# Side-chain changes in a minibinder against a HicA family toxin

The starting design is a helical minibinder of 66 residues, and its target is a HicA family toxin from a type II toxin-antitoxin system.

Target sequence: MRFRGLYRRDGSKCLTRKFPVDAPRSRVIKALEILGFRLVREREHIAMVRENADGSKTPLTMPGHPKIKSSTLRTICTKAGISRDDFLRAYNQT

Starting design: DRKIKKLLNALDIFLFMYNNYGFASTASQIRAILIDDLGDDDDEEDREIIRLFDEIVERIIKAKAQ

Co-folded model of the target and the binder:
């Protein structure tokens, strides 16, 4: 049992701090939209951009597969400066 | 050649982000996606595809800096 501070949308306690396995693409996009990203391109790859309060912009790209690997989610979050906890909190609201 | 198609798709999204937003930093994310899309074979063709991606990205960035 790792970190125990995460909860599902229904209030049940999440027993793991791991990125989801084979996450549905639409659910990942919705989670990233909760975190402030806007979809700017959806083809073979998905591109999103977040406009930050200081006027800077944060880019994000991911594969356009129907399911997104957990390793891909980890890389996306690392490169976009998204903490694991923030992503999982947003993901569990979708 | 399906691997060349994957390379072209990776370059296409890099150019889109670079041309529209000035993001050169997306290259590392796109590179990781390309490696994953090529699969687990770790053969010479896969390594050449990645080398071409890196070279072309570098040349694009240099050309735009002028």
């Amino acid at each position: 049992m790792r970190f125990r501070g995460l909860y599902r949308r229904d209030g049940s306690k999440c027993l793991t701090r791991k990125f989801p396995v084979d996450a549905p693409r639409s659910r990942v996009i919705k989670a990233l939209e909760i975190l402030g990203f806007r979809l700017v391109r959806e083809r073979e790859h998905i591109a999103m951009v977040r406009e930050n309060a200081d006027g800077s912009k944060t880019p994000l790209t991911m594969p356009g597969h129907p399911k997104i690997k957990s390793s891909t989610l980890r890389t996306i979050c690392t490169k976009a400066g998204i903490s694991r906890d923030d992503f999982l909190r947003a993901y569990n609201q979708t | 050649d399906r691997k060349i198609k994957k390379l072209l798709n990776a370059l296409d999204i890099f150019l889109f982000m670079y041309n529209n937003y000035g993001f050169a930093s997306t290259a590392s994310q796109i590179r990781a996606i390309l490696i994953d899309d090529l699969g687990d074979d770790d053969d010479e063709e896969d390594r050449e595809i990645i080398r071409l991606f890196d070279e072309i990205v570098e040349r694009i960035i240099k050309a735009k800096a002028q």

All structures and binding outcomes here come from computation, and none has been measured.

Two binder helices and the loop between them face the target. On helix 1, Asn9 touches target Glu44, Asp12 forms a salt bridge with target Arg41, and Ile13 lies against target Arg41 and His45. Binder Phe16, Met17, Tyr21 and the loop residue Phe23 spread over target strands bearing Val40, Arg41, Ala47, Val49, Lys57 and Pro59.

On helix 2, Thr26 meets target Pro59, Gln29 hydrogen-bonds to target Thr61, and Ile30 rests against that same threonine. Binder Ile33 sits among target His45, Thr61, Met62 and Pro63. Farther along, Asp36 pairs with target Lys69, and Asp37 hydrogen-bonds to target His65.

## 1. I33L

The predicted effect of I33L is neutral. Leucine at this helix 2 position keeps contact with target Thr61, Met62 and Pro63 but loses His45. Binder Gln29 gains a hydrogen bond to the backbone of target Pro59, while binder Asp37 loses its bond to target His65. These shifts may offset each other, and the starting sequence remains the working design.

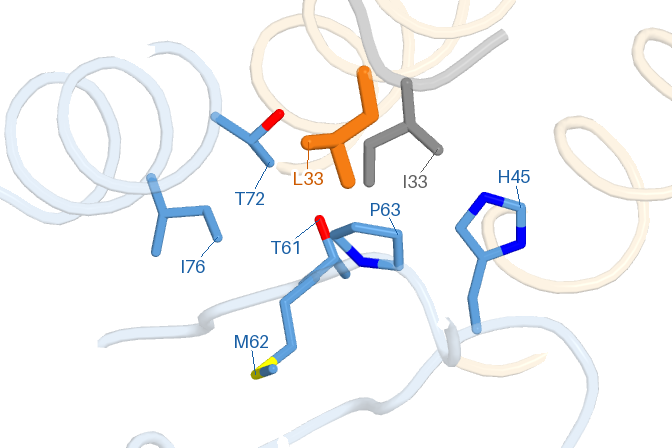
I33L, with the old side chain in gray, the new one in orange, and target residues including His45, Thr61, Met62 and Pro63 in blue. Only one of the repeated predictions is pictured each time, with dashes for its possible hydrogen bonds; some don't hold up in repeat predictions, and the text doesn't count them.

## 2. I13L+I33L

Together, I13L+I33L have a positive predicted effect. On helix 1, Leu13 keeps the contacts with target Arg41 and His45 and also reaches Thr61, while binder Leu33 has the same partners as the isoleucine it replaces. Binder Asp37 moves its hydrogen bond from target His65 to His45, and binder Ile30 leaves target Thr61.

Since I33L alone is neutral, the gain probably depends on Leu13, whose branch lies farther from the backbone and may fit this spot better. Both changes enter the working design.

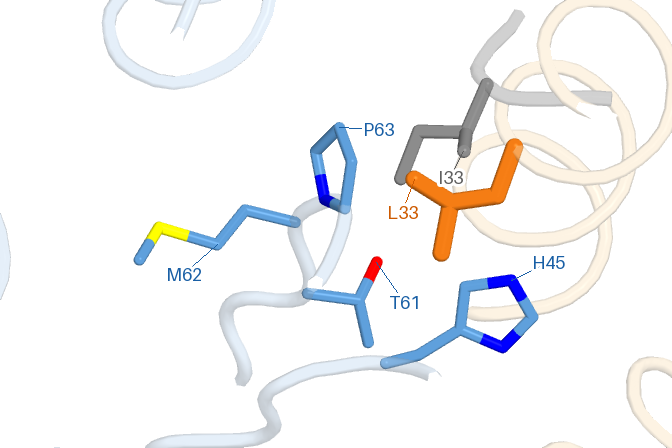
The I33L change in this variant, with target His45, Thr61, Met62 and Pro63.

## 3. F23Y

F23Y has a negative predicted effect and is dropped. In the binder's loop, tyrosine lies against target Val49, Lys57 and Pro59 just as phenylalanine does, so the contacts do not explain the loss. The added hydroxyl may be costly to place against a largely nonpolar patch.

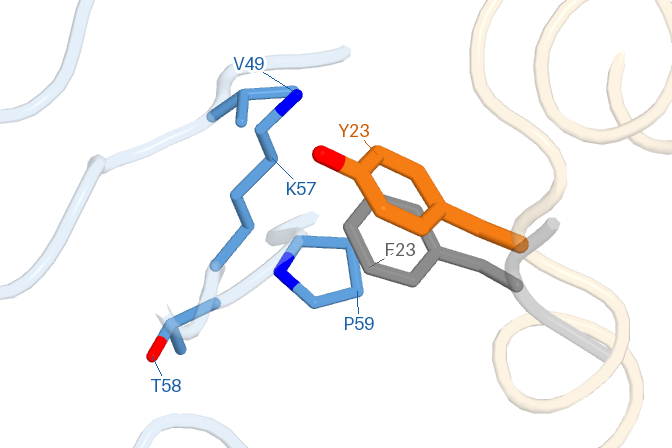
F23Y beside target Val49, Lys57 and Pro59.

## 4. F16L

For F16L, the predicted effect is negative. Leucine still touches target Val40 and Arg41 from helix 1, but binder Leu13 loses target Arg41 and Thr61, and binder Leu33 also loses Thr61. The broad aromatic ring may help seat both helices in a way the smaller side chain cannot. Phe16 stays.

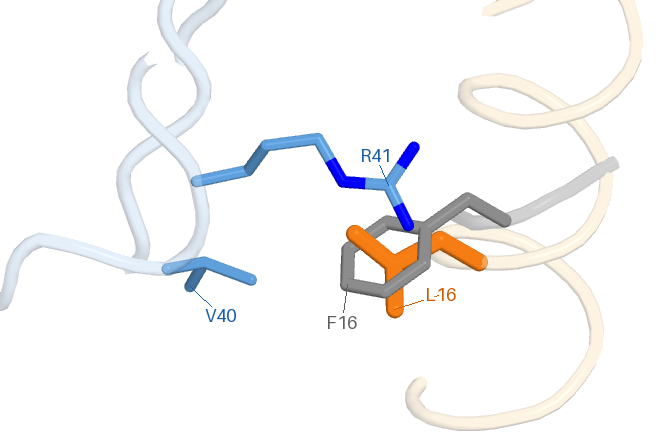
F16L next to target Val40 and Arg41.

## 5. F16K

F16K has a large negative predicted effect and is not kept. Where phenylalanine covers target Val40 and Arg41, the lysine variant cannot be placed reliably on the target. A likely reason is that it removes a nonpolar surface and brings a positive charge close to the arginine.

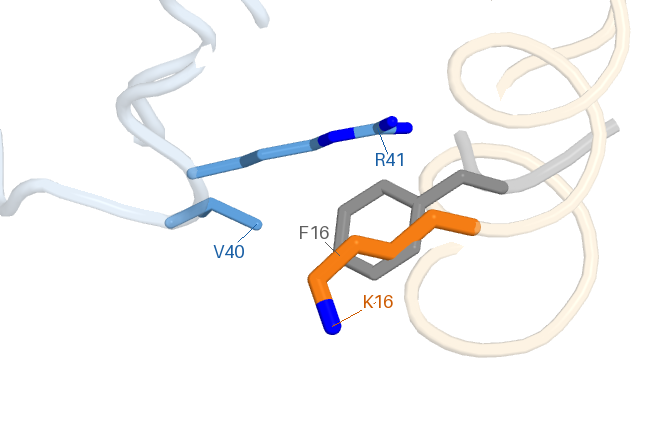
F16K, shown with target Val40 and Arg41.

## 6. L33Q

L33Q comes out neutral in the prediction. Glutamine keeps contact with target Met62 and Pro63, loses His45, and hydrogen-bonds to the backbone and side chain of Thr61. Binder Ser28 gains a hydrogen bond to target Lys79, while binder Asp37 loses its bond to target His45. New polar interactions seem to compensate for the lost ones, and the working design keeps Leu33.

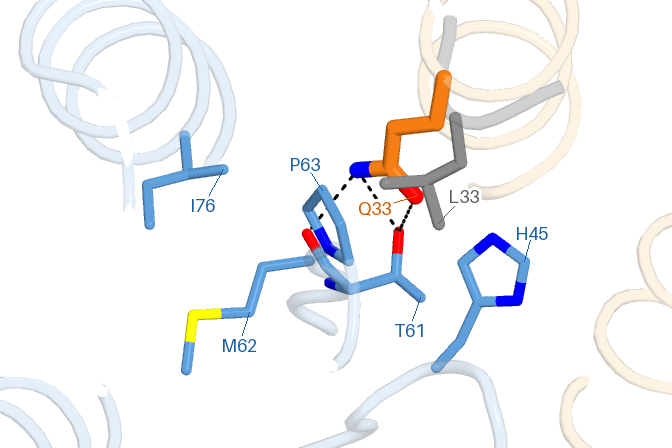
L33Q among target His45, Thr61, Met62 and Pro63.

## 7. L13Y

The predicted effect of L13Y is strongly negative. Leucine fits between target Arg41, His45 and Thr61, whereas tyrosine yields no dependable arrangement of the complex. Its long, rigid side chain is probably too big for the space, and Leu13 is retained.

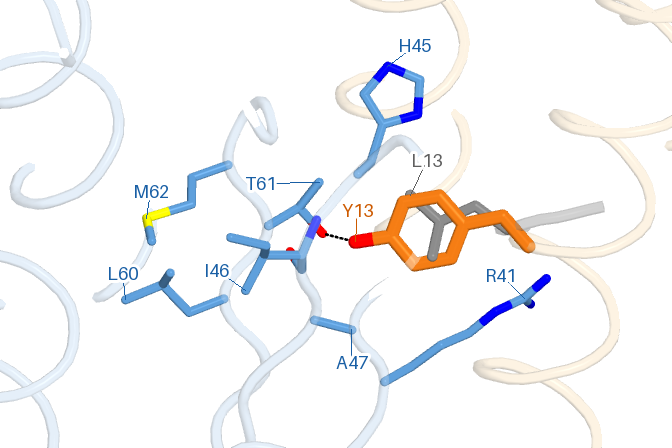
L13Y and nearby target residues, including Arg41, His45, Ala47 and Thr61.

## 8. E58K

E58K makes no appreciable predicted difference and is not carried forward. The position is on binder helix 3, where neither glutamate nor lysine keeps a lasting contact with the target. That probably explains why even a charge reversal is tolerated.

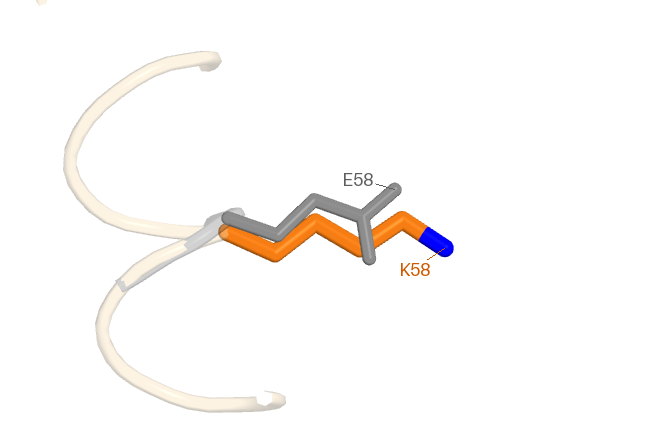
E58K, with no target residue near enough to be drawn.

## 9. N9L+F23D

With N9L+F23D, the predicted effect is negative, and neither change is kept. On helix 1, Leu9 touches target Glu44 as asparagine does. In the loop, Asp23 gives up the ring's contacts with target Val49, Lys57 and Pro59, and binder Leu13 also loses target Arg41. Uncovering the patch under the loop is a plausible cause, though this variant does not separate the two changes.

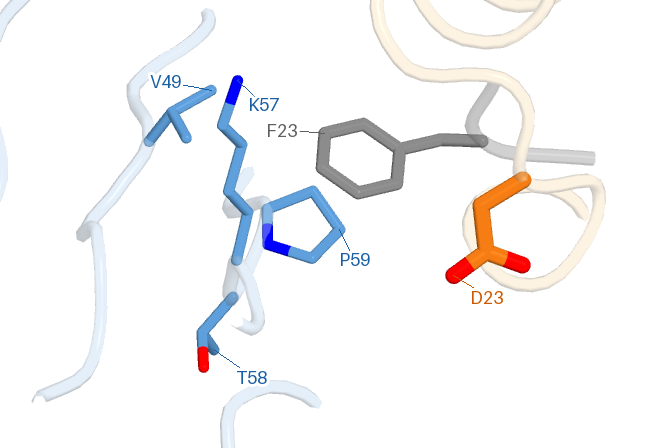
The F23D change, with target Val49, Lys57 and Pro59.

## 10. L13K+D37S

L13K+D37S is strongly negative in its predicted effect. In the working design, Leu13 contacts target Arg41, His45 and Thr61, and Asp37 hydrogen-bonds to target His45. The variant has no trustworthy placement to compare with this. Lysine may be poorly tolerated in a snug site beside an arginine, and serine may be too short to reach the histidine, but their shares are unknown. Both are discarded.

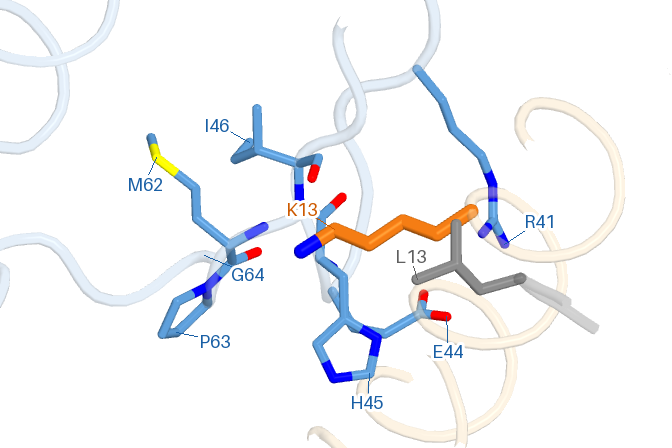
L13K, with the variant laid onto the earlier design's pose, near target Arg41, Glu44, His45 and Met62.

## 11. A32F

A32F has a positive predicted effect and joins the working design. Alanine at this helix 2 position makes no consistent contact, while phenylalanine reaches Thr72 and Thr75 on a target helix. Binder Ser28 also gains a hydrogen bond to target Lys79. The ring probably helps by covering the nonpolar parts of the threonines, widening the interface onto a surface that alanine cannot reach.

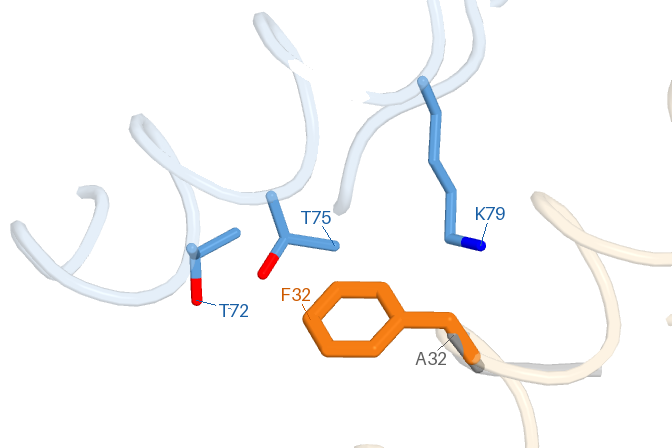
A32F facing target Thr72, Thr75 and Lys79.

## 12. N9Y

The prediction for N9Y is neutral. Tyrosine on helix 1 touches target Glu44, as asparagine does, and finds no further partner. The site appears to have room for a ring without rewarding one, so Asn9 remains.

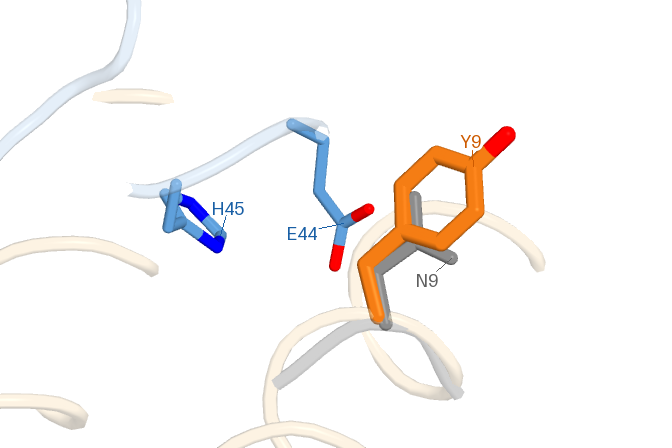
N9Y alongside target Glu44 and His45.

## 13. L13Y

Made on the working design that now carries Phe32, L13Y again has a large negative predicted effect. The fit of leucine against target Arg41, His45 and Thr61 gives way to a complex that cannot be modelled with confidence. The extra contact on helix 2 apparently cannot make up for the likely crowding here, and Leu13 stays.

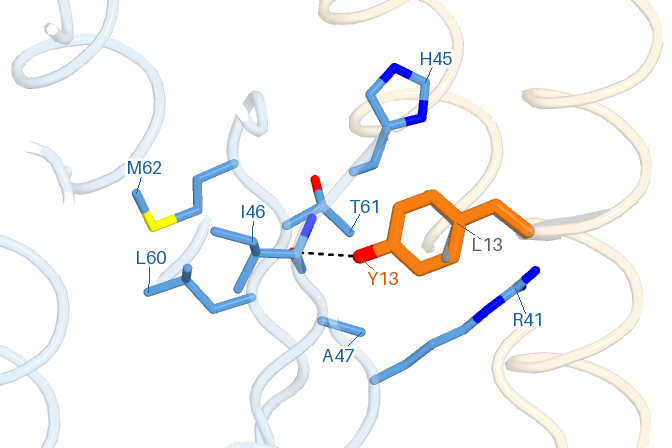
L13Y amid target residues including Arg41, His45, Leu60 and Thr61.

## 14. F32P

For F32P, the predicted effect is negative, and the change is dropped. Proline loses the contacts with target Thr72 and Thr75, and the hydrogen bond from binder Ser28 to target Lys79 goes too. Lacking a backbone amide hydrogen, proline may also disturb helix 2.

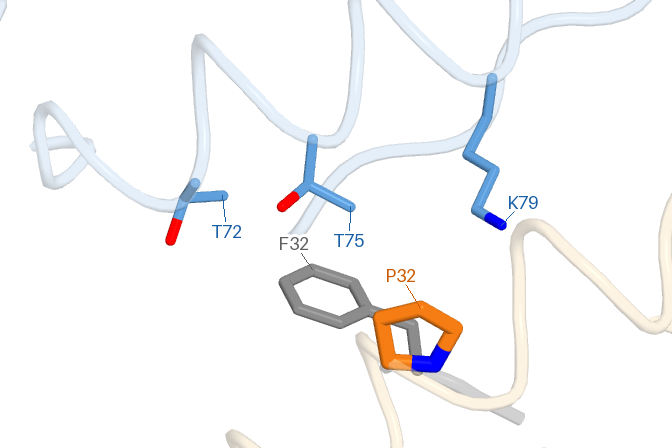
F32P opposite target Thr72, Thr75 and Lys79.

## 15. F32H

F32H also has a negative predicted effect. Whereas phenylalanine rests on target Thr72 and Thr75, histidine only grazes Thr75 and Lys79, and binder Asp36 loses its salt bridge with target Lys69. A smaller, more polar ring seems a poor substitute on this surface. The working design keeps Phe32.

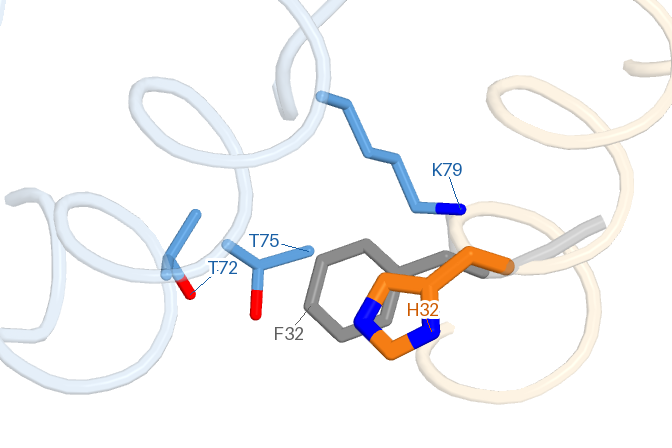
F32H near target Thr72, Thr75 and Lys79.

## 16. L33I

L33I, which restores the starting residue, is neutral in its predicted effect. Isoleucine meets target His45, Thr61, Met62 and Pro63 just as leucine does, and binder Ile30 regains contact with target Thr61. This supports the inference that position 13 supplies the gain in variant 2. Leu33 remains in place.

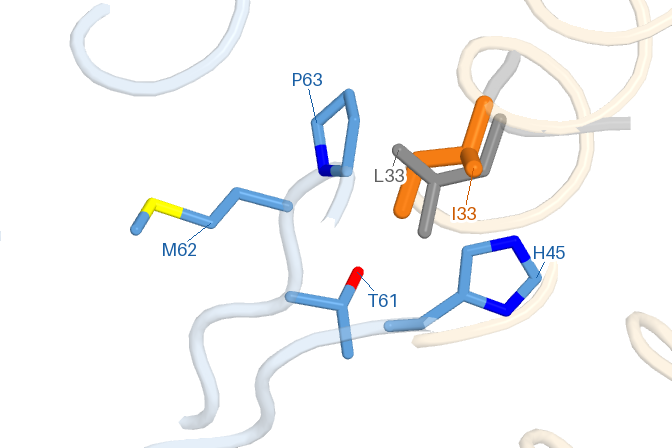
L33I against target His45, Thr61, Met62 and Pro63.

## 17. D36E

The predicted effect of D36E is positive, and the working design takes it up. On helix 2, Asp36 has a salt bridge with target Lys69 and a hydrogen bond to target His65. Glutamate keeps only the salt bridge, while binder Phe32 gains contact with target Lys79. The longer side chain may hold the charge pair more comfortably and let the nearby ring settle against the target helix.

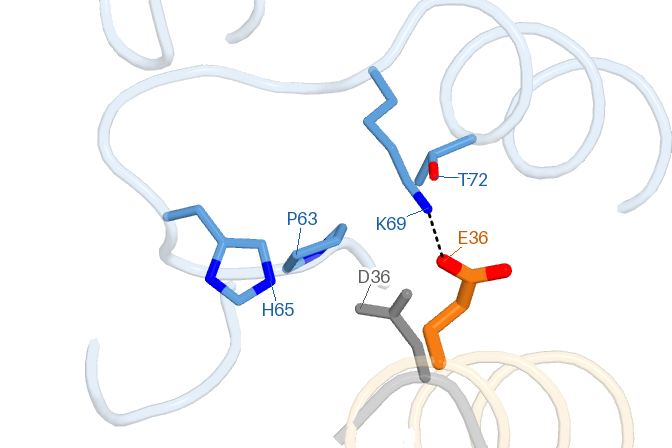
D36E with target Pro63, His65, Lys69 and Thr72.

## 18. A24Y+Q29N

A24Y+Q29N has a large negative predicted effect and is set aside. Both changes are on helix 2, where position 24 stays out of regular contact with either residue. Binder Gln29 hydrogen-bonds to the backbones of target Pro59 and Thr61 and to the Thr61 side chain, and touches target Leu60 and Lys79. Asn29 engages only Thr61, through a contact and a hydrogen bond involving the backbone.

The rest of the interface shifts as well. Binder Leu13, Tyr21 and Phe23 lose target Thr61, Val40 and Val49, respectively, while binder Met17, Tyr21 and Phe32 gain target Thr61, Pro59 and Ile76. The shorter amide probably cannot span the original network, although a contribution from Tyr24 cannot be excluded.

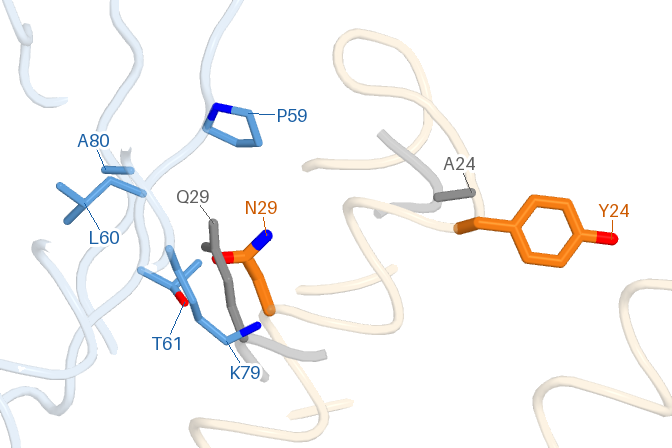
A24Y+Q29N, with target Pro59, Leu60, Thr61 and Lys79.

## 19. I30V+L33V

For I30V+L33V, the predicted effect is negative. On helix 2, Val30 only brushes target Thr61, which isoleucine contacts in the working design, while Val33 keeps all of leucine's partners. Binder Gln29 loses its hydrogen bond to the target Thr61 side chain, and binder Glu36 gains contact with target Pro63. Shortening neighbouring side chains together may loosen the fit around the threonine. Neither change is kept.

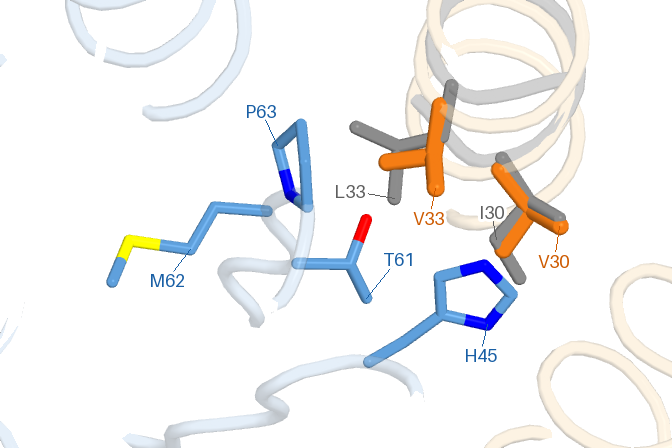
I30V+L33V beside target His45, Thr61, Met62 and Pro63.

## The resulting design

The best design overall carries I13L+A32F+I33L+D36E. Relative to the start, the predicted effect is large and positive, and the interface is modelled with confidence.

Final sequence: DRKIKKLLNALDLFLFMYNNYGFASTASQIRFLLIEDLGDDDDEEDREIIRLFDEIVERIIKAKAQ

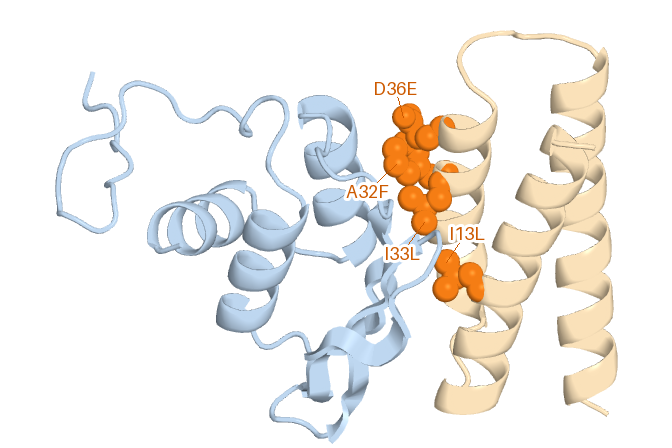
The whole final complex, with the target in pale blue, the binder in pale orange, and side chains that differ from the start as orange spheres.

## What this target wants from a binder

The predictions favor well-fitted nonpolar side chains over the target's strands. Leucine is preferred at binder position 13, between target Arg41, His45 and Thr61. Phenylalanine is preferred at 16, over target Val40 and Arg41, and at 23, over target Val49, Lys57 and Pro59. Binder Asp12, Met17, Tyr21 and Thr26 add contacts around these, but no variant tests them.

On helix 2, the favored design has Gln29 bonding to the target's strand backbone, Ile30 against target Thr61, Phe32 reaching the target helix at Thr72, Thr75 and Lys79, and Glu36 paired with target Lys69. Binder position 33 accepts leucine, isoleucine or glutamine about equally. Elsewhere on the binder, Tyr9 and Lys58 are tolerated without benefit.

The predictions argue most strongly against tyrosine at binder position 13 and lysine at 16. They also disfavor leucine at 16, tyrosine at 23, and proline or histidine at 32. L13K+D37S and A24Y+Q29N are strongly disfavored as pairs, and N9L+F23D and I30V+L33V less so. Those pairs suggest caution about adding charge at the nonpolar contacts or shortening the side chains around target Thr61.